The target is the phosphoribosylformylglycinamidine synthase 2 protein from Alphaproteobacteria.

Target sequence: MHMMRIITLLTLFFLIFPNQTFAQINIEKGKVVYFFKNECKDIEGAMKKYEKLFEYQFKNQPKPQVSRCGRLNDGMMGCVVVTNSVEDYEANVAWQENDDQWNTLIREGWRVCEVDDFGFQLDILRLE

Starting nanobody, numbered sequentially along the chain: EVQLVESGGGVVQPGGSLRLSCAASGFSIKYFNLYWYRQAAGIERELIASIDVDGDTNYADSVKGRFTISRDNSENTMYLQMNSLRAEDTGLYYCVKPSFFRLLGNPDGLVWGQGTLVTVSS

Co-folded model of the target and the binder:
Amino acid sequence: MHMMRIITLLTLFFLIFPNQTFAQINIEKGKVVYFFKNECKDIEGAMKKYEKLFEYQFKNQPKPQVSRCGRLNDGMMGCVVVTNSVEDYEANVAWQENDDQWNTLIREGWRVCEVDDFGFQLDILRLE
Amino acid sequence: EVQLVESGGGVVQPGGSLRLSCAASGFSIKYFNLYWYRQAAGIERELIASIDVDGDTNYADSVKGRFTISRDNSENTMYLQMNSLRAEDTGLYYCVKPSFFRLLGNPDGLVWGQGTLVTVSS
């Protein structure tokens, strides 16, 4: 009974006081970063579409990948993709080129931007 | 593995017809614009026909009115109907798709089939 009350109080403490630690920024050695940018008529609308795409990717892609998009200082939209290796990215792209729902979701974002592909300036950064 | 496999090439007399097929595997063609290129000896590869995801087509002047590109998304196959063939149509015909994977090893973002040979001779 006393141990159960202690556990309950600790659980409530974390629920009542979220953000008890400072956010930690972590950039891991060995990851590969891919960068895409494009003109986009409605960046906010496109990012909402891409949130659904990234949720779908996370649940369904064969290899780990994290993706985020945002606004660049020049007014363009930029997206960052991170994988453990180029081979993982290749496997995920092969899957993307054959998955119906992925293609539906990505085209919703392209349509909002009024573009016909990812837009280019693909750069690859290997974190060493 | 993504593959594009052309077939239907052969030897035909001037004025004859051939139908080329491009069977795709490892991806769904319905999401991609698709292209036919040809290469005659000593000449750079020439874009001769394109079909977009909505089925809209475009042709080089040299083949317009004689060639027809089409797609069958349910069979994952693209076609080129070639009519009124001429000696200058002789060459290696390639099926081509764009790729979402565009790294240093594929900077143009294009995936090519192996080609099918068309020979127009009397």

Every structure and outcome described here is a computed prediction, and none has been measured.

## Step 1: S99A

Relative to the starting design, the first incumbent, S99A leaves the predicted association about the same. In the binder's CDR3, S99 hydrogen-bonds to target E97, whereas alanine only grazes target E97 and F118. That bond appears dispensable, but removing it gains nothing, so the incumbent stays.

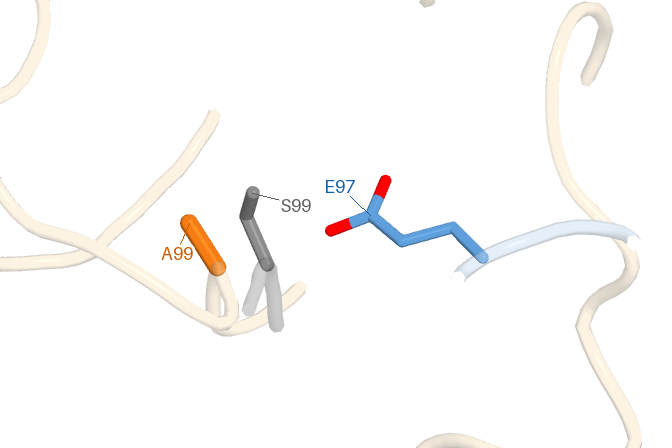
S99A beside target E97, with the old side chain in gray, the new one in orange and the target in blue. Here and below, any dashes link polar atoms that lie close in one sampled model; only those that persist from model to model count as bonds in the text.

## Step 2: K30H and F100W

K30H with F100W probably leaves the binder holding the target about as tightly in the model. Histidine at CDR1 position 30 gives up the salt bridge to target D100. In CDR3, tryptophan keeps phenylalanine's contacts with target E97, W102 and W110, trades F118 for V93 and D117, and adds a backbone hydrogen bond to Y89. Gains and losses may cancel, and neither edit is kept.

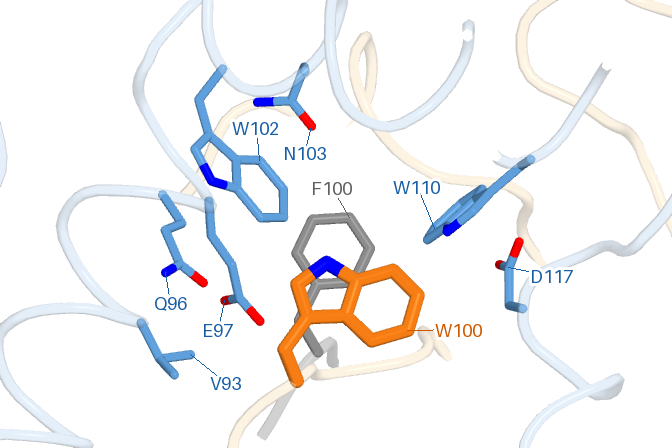
F100W among target residues including V93, E97, W102, W110 and D117.

## Step 3: F32N

For F32N, the predicted call is no real difference. Binder F32, in CDR1, rests against target E97, while asparagine finds no lasting partner. The pose shifts: binder S99 and F100 lose their hydrogen bonds to target E97, and binder N33 and Y35 form new ones to target D117, which may compensate. F32 stays.

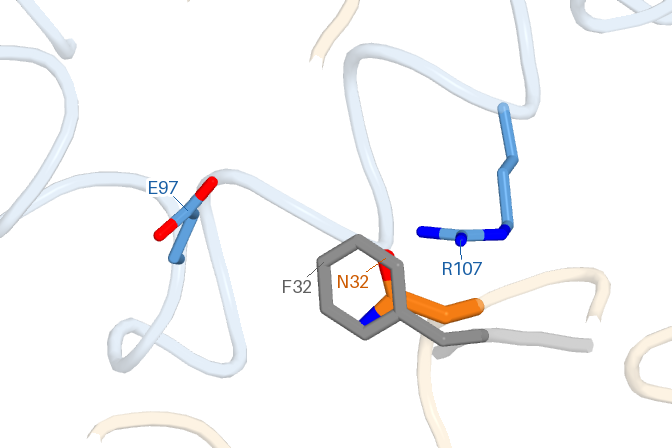
F32N with target E97 and R107.

## Step 4: S28T, F100G and R102T

Together, S28T, F100G and R102T register as a large predicted improvement on the incumbent. In CDR1, S28 only brushes the target, while T28 forms a backbone-to-backbone hydrogen bond with target E97. In CDR3, glycine gives up the packing of binder F100 against target E97, W102, W110 and F118. Binder position 102 exchanges contact with target F120 for a hydrogen bond to target E90.

The pose shifts, and binder F101 now reaches target F36 and W102, with a backbone hydrogen bond to target Y89. Removing one ring may let its neighbor settle into this aromatic patch, although no single edit can be given the credit. All three are carried forward.

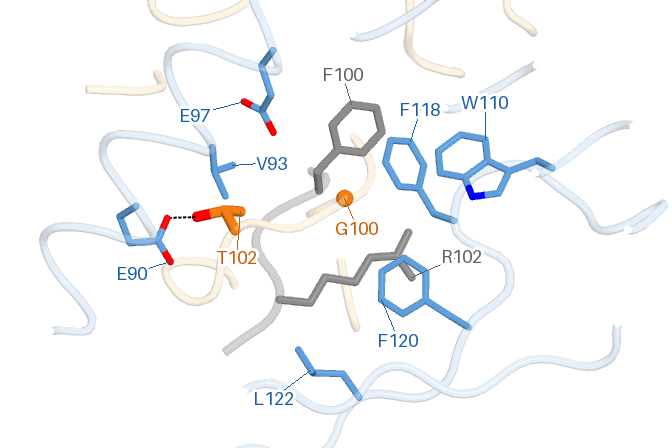
F100G and R102T with target residues including E90, E97, W110, F118 and F120.

## Step 5: T28N and Y31D

Relative to the incumbent, T28N with Y31D greatly weakens the predicted association. Before these CDR1 edits, binder T28 bonds to the backbone of target E97, and binder Y31 lies against target D100 and N103, with hydrogen bonds to D100 and R107. Afterward, the binder cannot be placed reliably. Swapping a ring for a negative charge beside target D100 is a plausible cause, but T28N may contribute. Both are dropped.

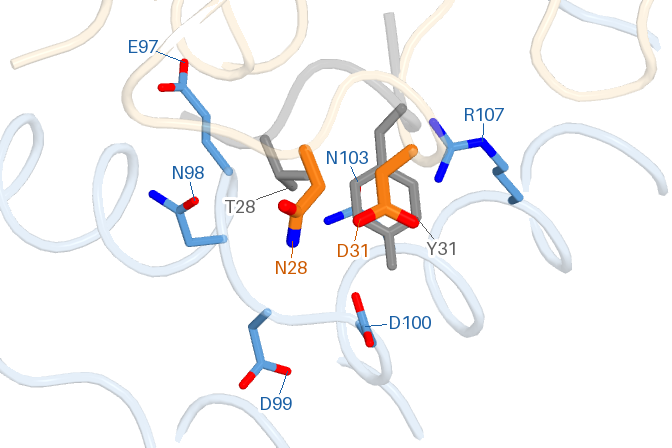
Y31D and T28N with target E97, N98, D99, D100, N103 and R107.

## Step 6: G105D

G105D is expected to leave the binder attached less tightly. Neither glycine nor aspartate at this CDR3 position touches the target steadily. Nearby, however, binder T102, L103 and L104 lose contacts with target E90, and T102 bonds to target E97 instead. The cost seems indirect, perhaps arising from a change in loop shape. The incumbent stands.

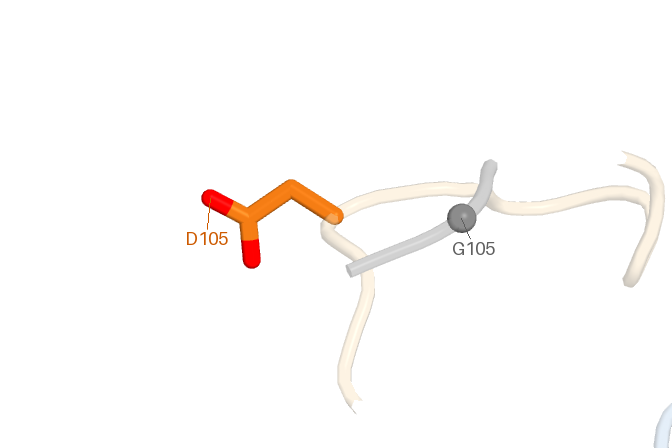
G105D, with the old binder laid onto the new pose and no target residue near enough to draw.

## Step 7: I29L

For I29L, the computed call is better. Neither side chain at this CDR1 position makes steady contact with the target, and the salt bridge from binder K30 to target D100 disappears. The contacts do not explain the gain. L29 joins the incumbent.

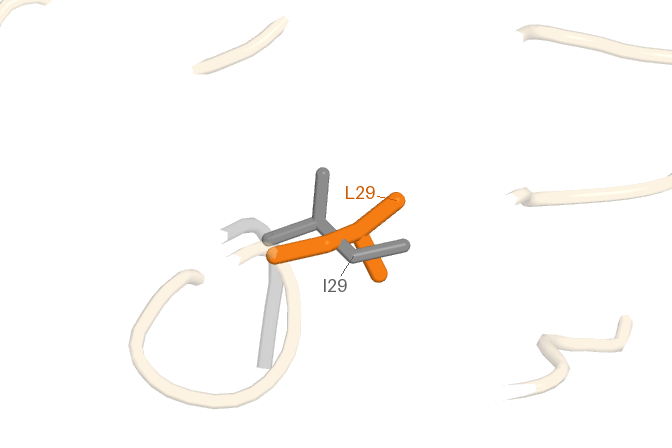
I29L, with no target residue close enough to show.

## Step 8: G26L, F27L and P98A

G26L, F27L and P98A amount to a large predicted regression from the incumbent. In CDR1, binder G26 makes a backbone hydrogen bond to target N98, and binder F27 leans on target E97. In CDR3, P98 only skims target F118. The edited binder has no dependable pose. Glycine and proline both influence backbone shape, so the loops may be disturbed, but the edits cannot be judged separately. None is kept.

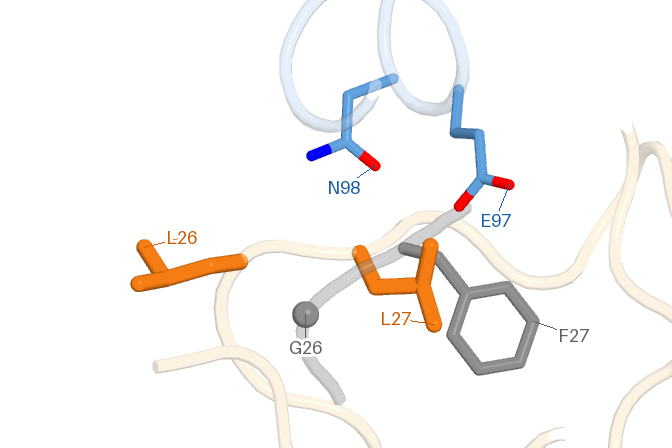
F27L and G26L beside target E97 and N98.

## Step 9: Y31F and L103Y

Compared with the incumbent, Y31F with L103Y sharply weakens the modelled association. Phenylalanine at binder position 31 still lies along target N98, D99, D100 and N103, but loses tyrosine's hydrogen bonds. In CDR3, L103 fits against target Y34, Y89 and I124 and makes a backbone hydrogen bond to E90, while the bulkier tyrosine retains only I124. Binder F101 also loses target W110 and F118. Lost bonds, a poorer CDR3 fit or both could be responsible, and the pair is discarded.

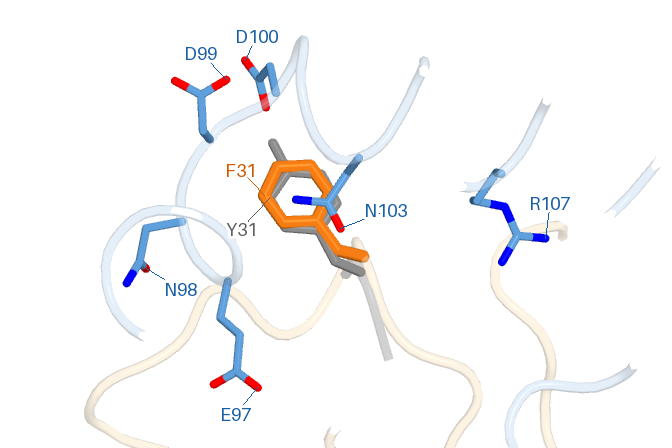
Y31F with target residues including N98, D99, D100 and N103.

## Step 10: V53T, S99T and F101W

V53T, S99T and F101W are predicted to leave the binder holding on far less tightly. V53 in CDR2 and S99 in CDR3 hardly meet the target. Binder F101, by contrast, nestles among target F36, V93, W102, W110, F118 and F120. No reliable pose emerges after the edits. Tryptophan may be too large for that hydrophobic pocket, though it is not tested alone. The incumbent remains.

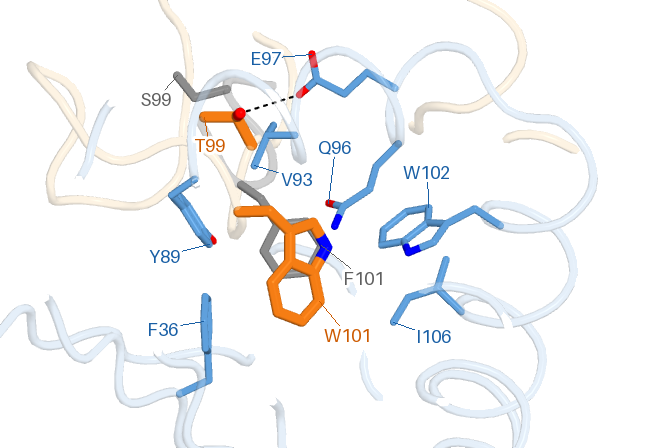
F101W and S99T with target residues including F36, V93, E97 and W102.

## Step 11: T102R and G105D

For T102R with G105D, the predicted call is better. Binder T102 hydrogen-bonds to target E90, whereas arginine stretches along target V93, A94 and E97 and forms a salt bridge with E97. Its long chain and positive tip suit a helix surface that is partly nonpolar and partly acidic. Binder F101 gains target I106, while binder D105 has no steady contact.

Since G105D alone hurts in step 6, arginine is the likelier source of the gain. It is also the starting residue, which lies against target F120 in the original pose, so a residue can be worth revisiting once the pose moves. Both edits are carried forward.

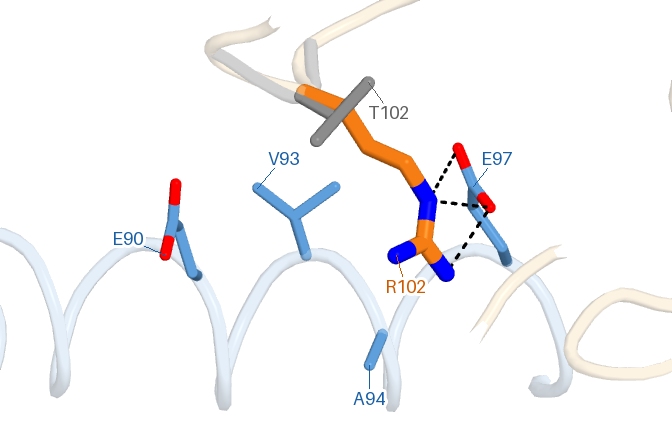
T102R with target E90, V93, A94 and E97.

## Step 12: T28L and S99T

T28L with S99T registers as essentially no predicted change from the incumbent. Leucine at binder position 28 keeps the backbone bond to target E97 and replaces hydrogen bonds to target N98 with packing. Threonine at binder position 99, like serine, scarcely reaches target E97. The preserved backbone bond may be why the pair is tolerated. Neither edit is adopted.

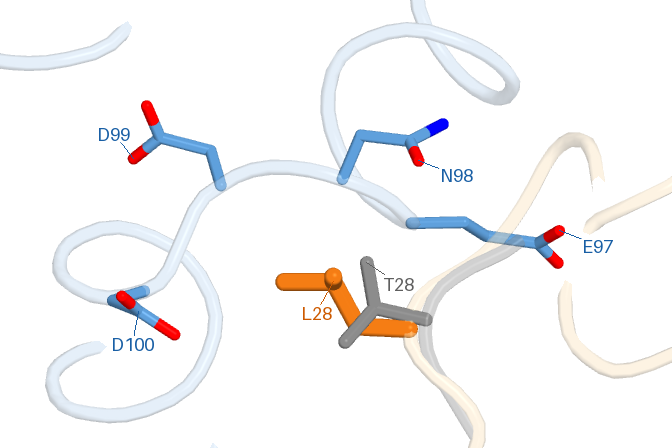
T28L beside target E97, N98, D99 and D100.

## Step 13: Y31F

Relative to the incumbent, Y31F alone hardly alters the predicted association. The hydrogen bonds to target D100 vanish, but the ring keeps its packing and adds target E97, and the backbone bond to target R107 survives. The hydroxyl therefore seems optional. This points to L103Y as the likelier problem in step 9, although the incumbent has changed since then. Y31 stays.

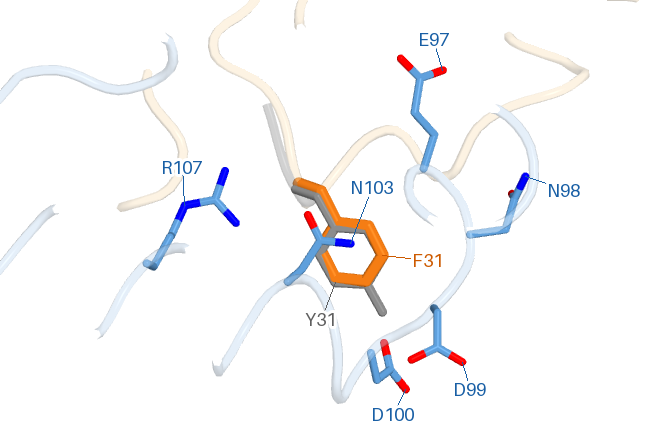
Y31F with target E97, N98, D99, D100, N103 and R107.

## Step 14: R102E

R102E is expected to leave the binder gripping the target far less tightly. Arginine's packing and salt bridge give way to a negative charge close to target E97, and binder F101 loses target F118 and F120. Repulsion is the likely cause, consistent with neutral threonine being workable here. R102 is retained.

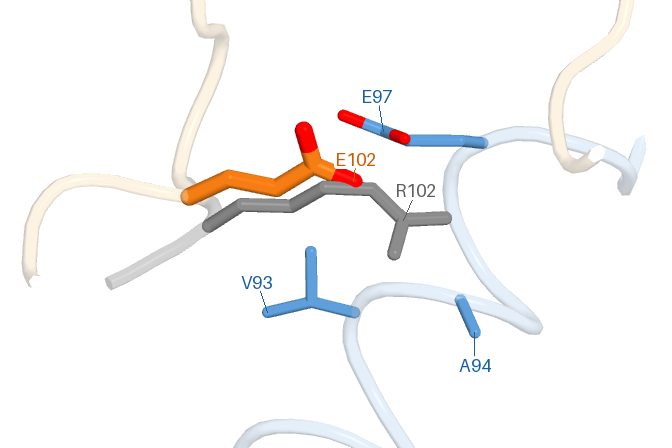
R102E with target V93, A94 and E97.

## Step 15: G100V and F101V

For G100V with F101V, the computed call is far worse. Where binder G100 makes only glancing contact, valine packs against target E97 and makes a backbone hydrogen bond to it. Binder V101 touches target F36, Y89 and V93 but lacks phenylalanine's reach to W102, I106, W110, F118 and F120, and the pose shifts. An underfilled pocket, a loop displaced by the loss of glycine, or both may account for this. Neither edit is kept.

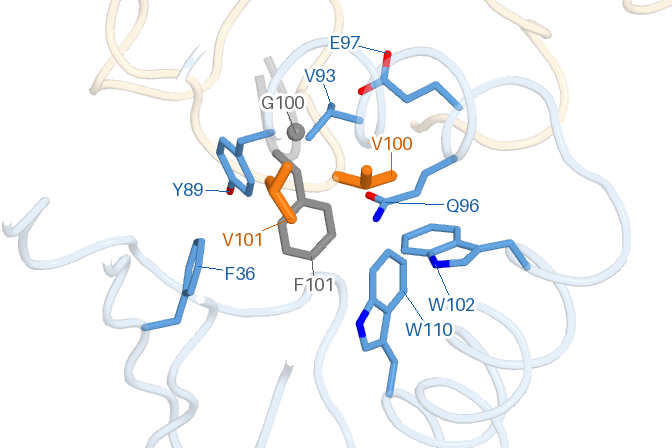
F101V and G100V with target residues including F36, Y89, V93, E97 and W102.

## The final design

The best design is the incumbent from step 11, predicted to be far better than the start, with a confidently modelled interface. It carries S28T, I29L, F100G and G105D, with position 102 back at arginine.

Final sequence: EVQLVESGGGVVQPGGSLRLSCAASGFTLKYFNLYWYRQAAGIERELIASIDVDGDTNYADSVKGRFTISRDNSENTMYLQMNSLRAEDTGLYYCVKPSGFRLLDNPDGLVWGQGTLVTVSS

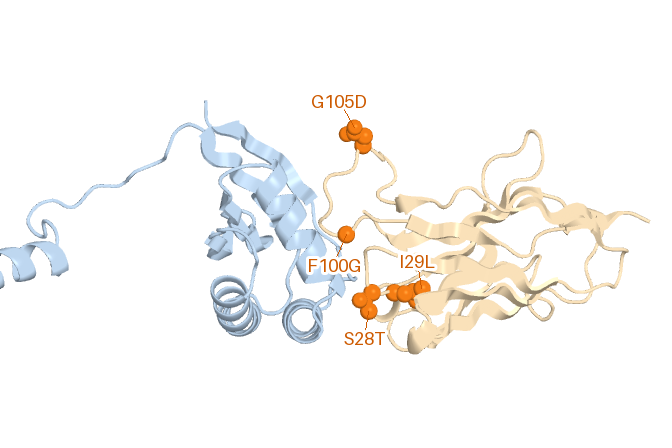
The final complex, with the target in pale blue, the binder in pale orange and side chains that differ from the start as orange spheres.

Against this target, the predictions favor a CDR3 that places F101 in the hydrophobic pocket around target F36, W102, W110 and F118, with glycine just before it. They favor a long, positive side chain at binder position 102, joining binder K97 in pairing with target E97, and leucine at binder position 103 against target Y34, Y89 and I124. In CDR1, they favor backbone bonds from positions 26 and 28 to target N98 and E97, an aromatic ring at binder position 31, and L29, whose benefit is unexplained.

The clearest thing to avoid is a negative charge at binder position 102. The predictions also disfavor combinations that resize binder F101, enlarge L103, put aspartate at position 31, or replace G26, F27 and P98 together. Binder D105 is not an established asset, since it is favored only alongside R102.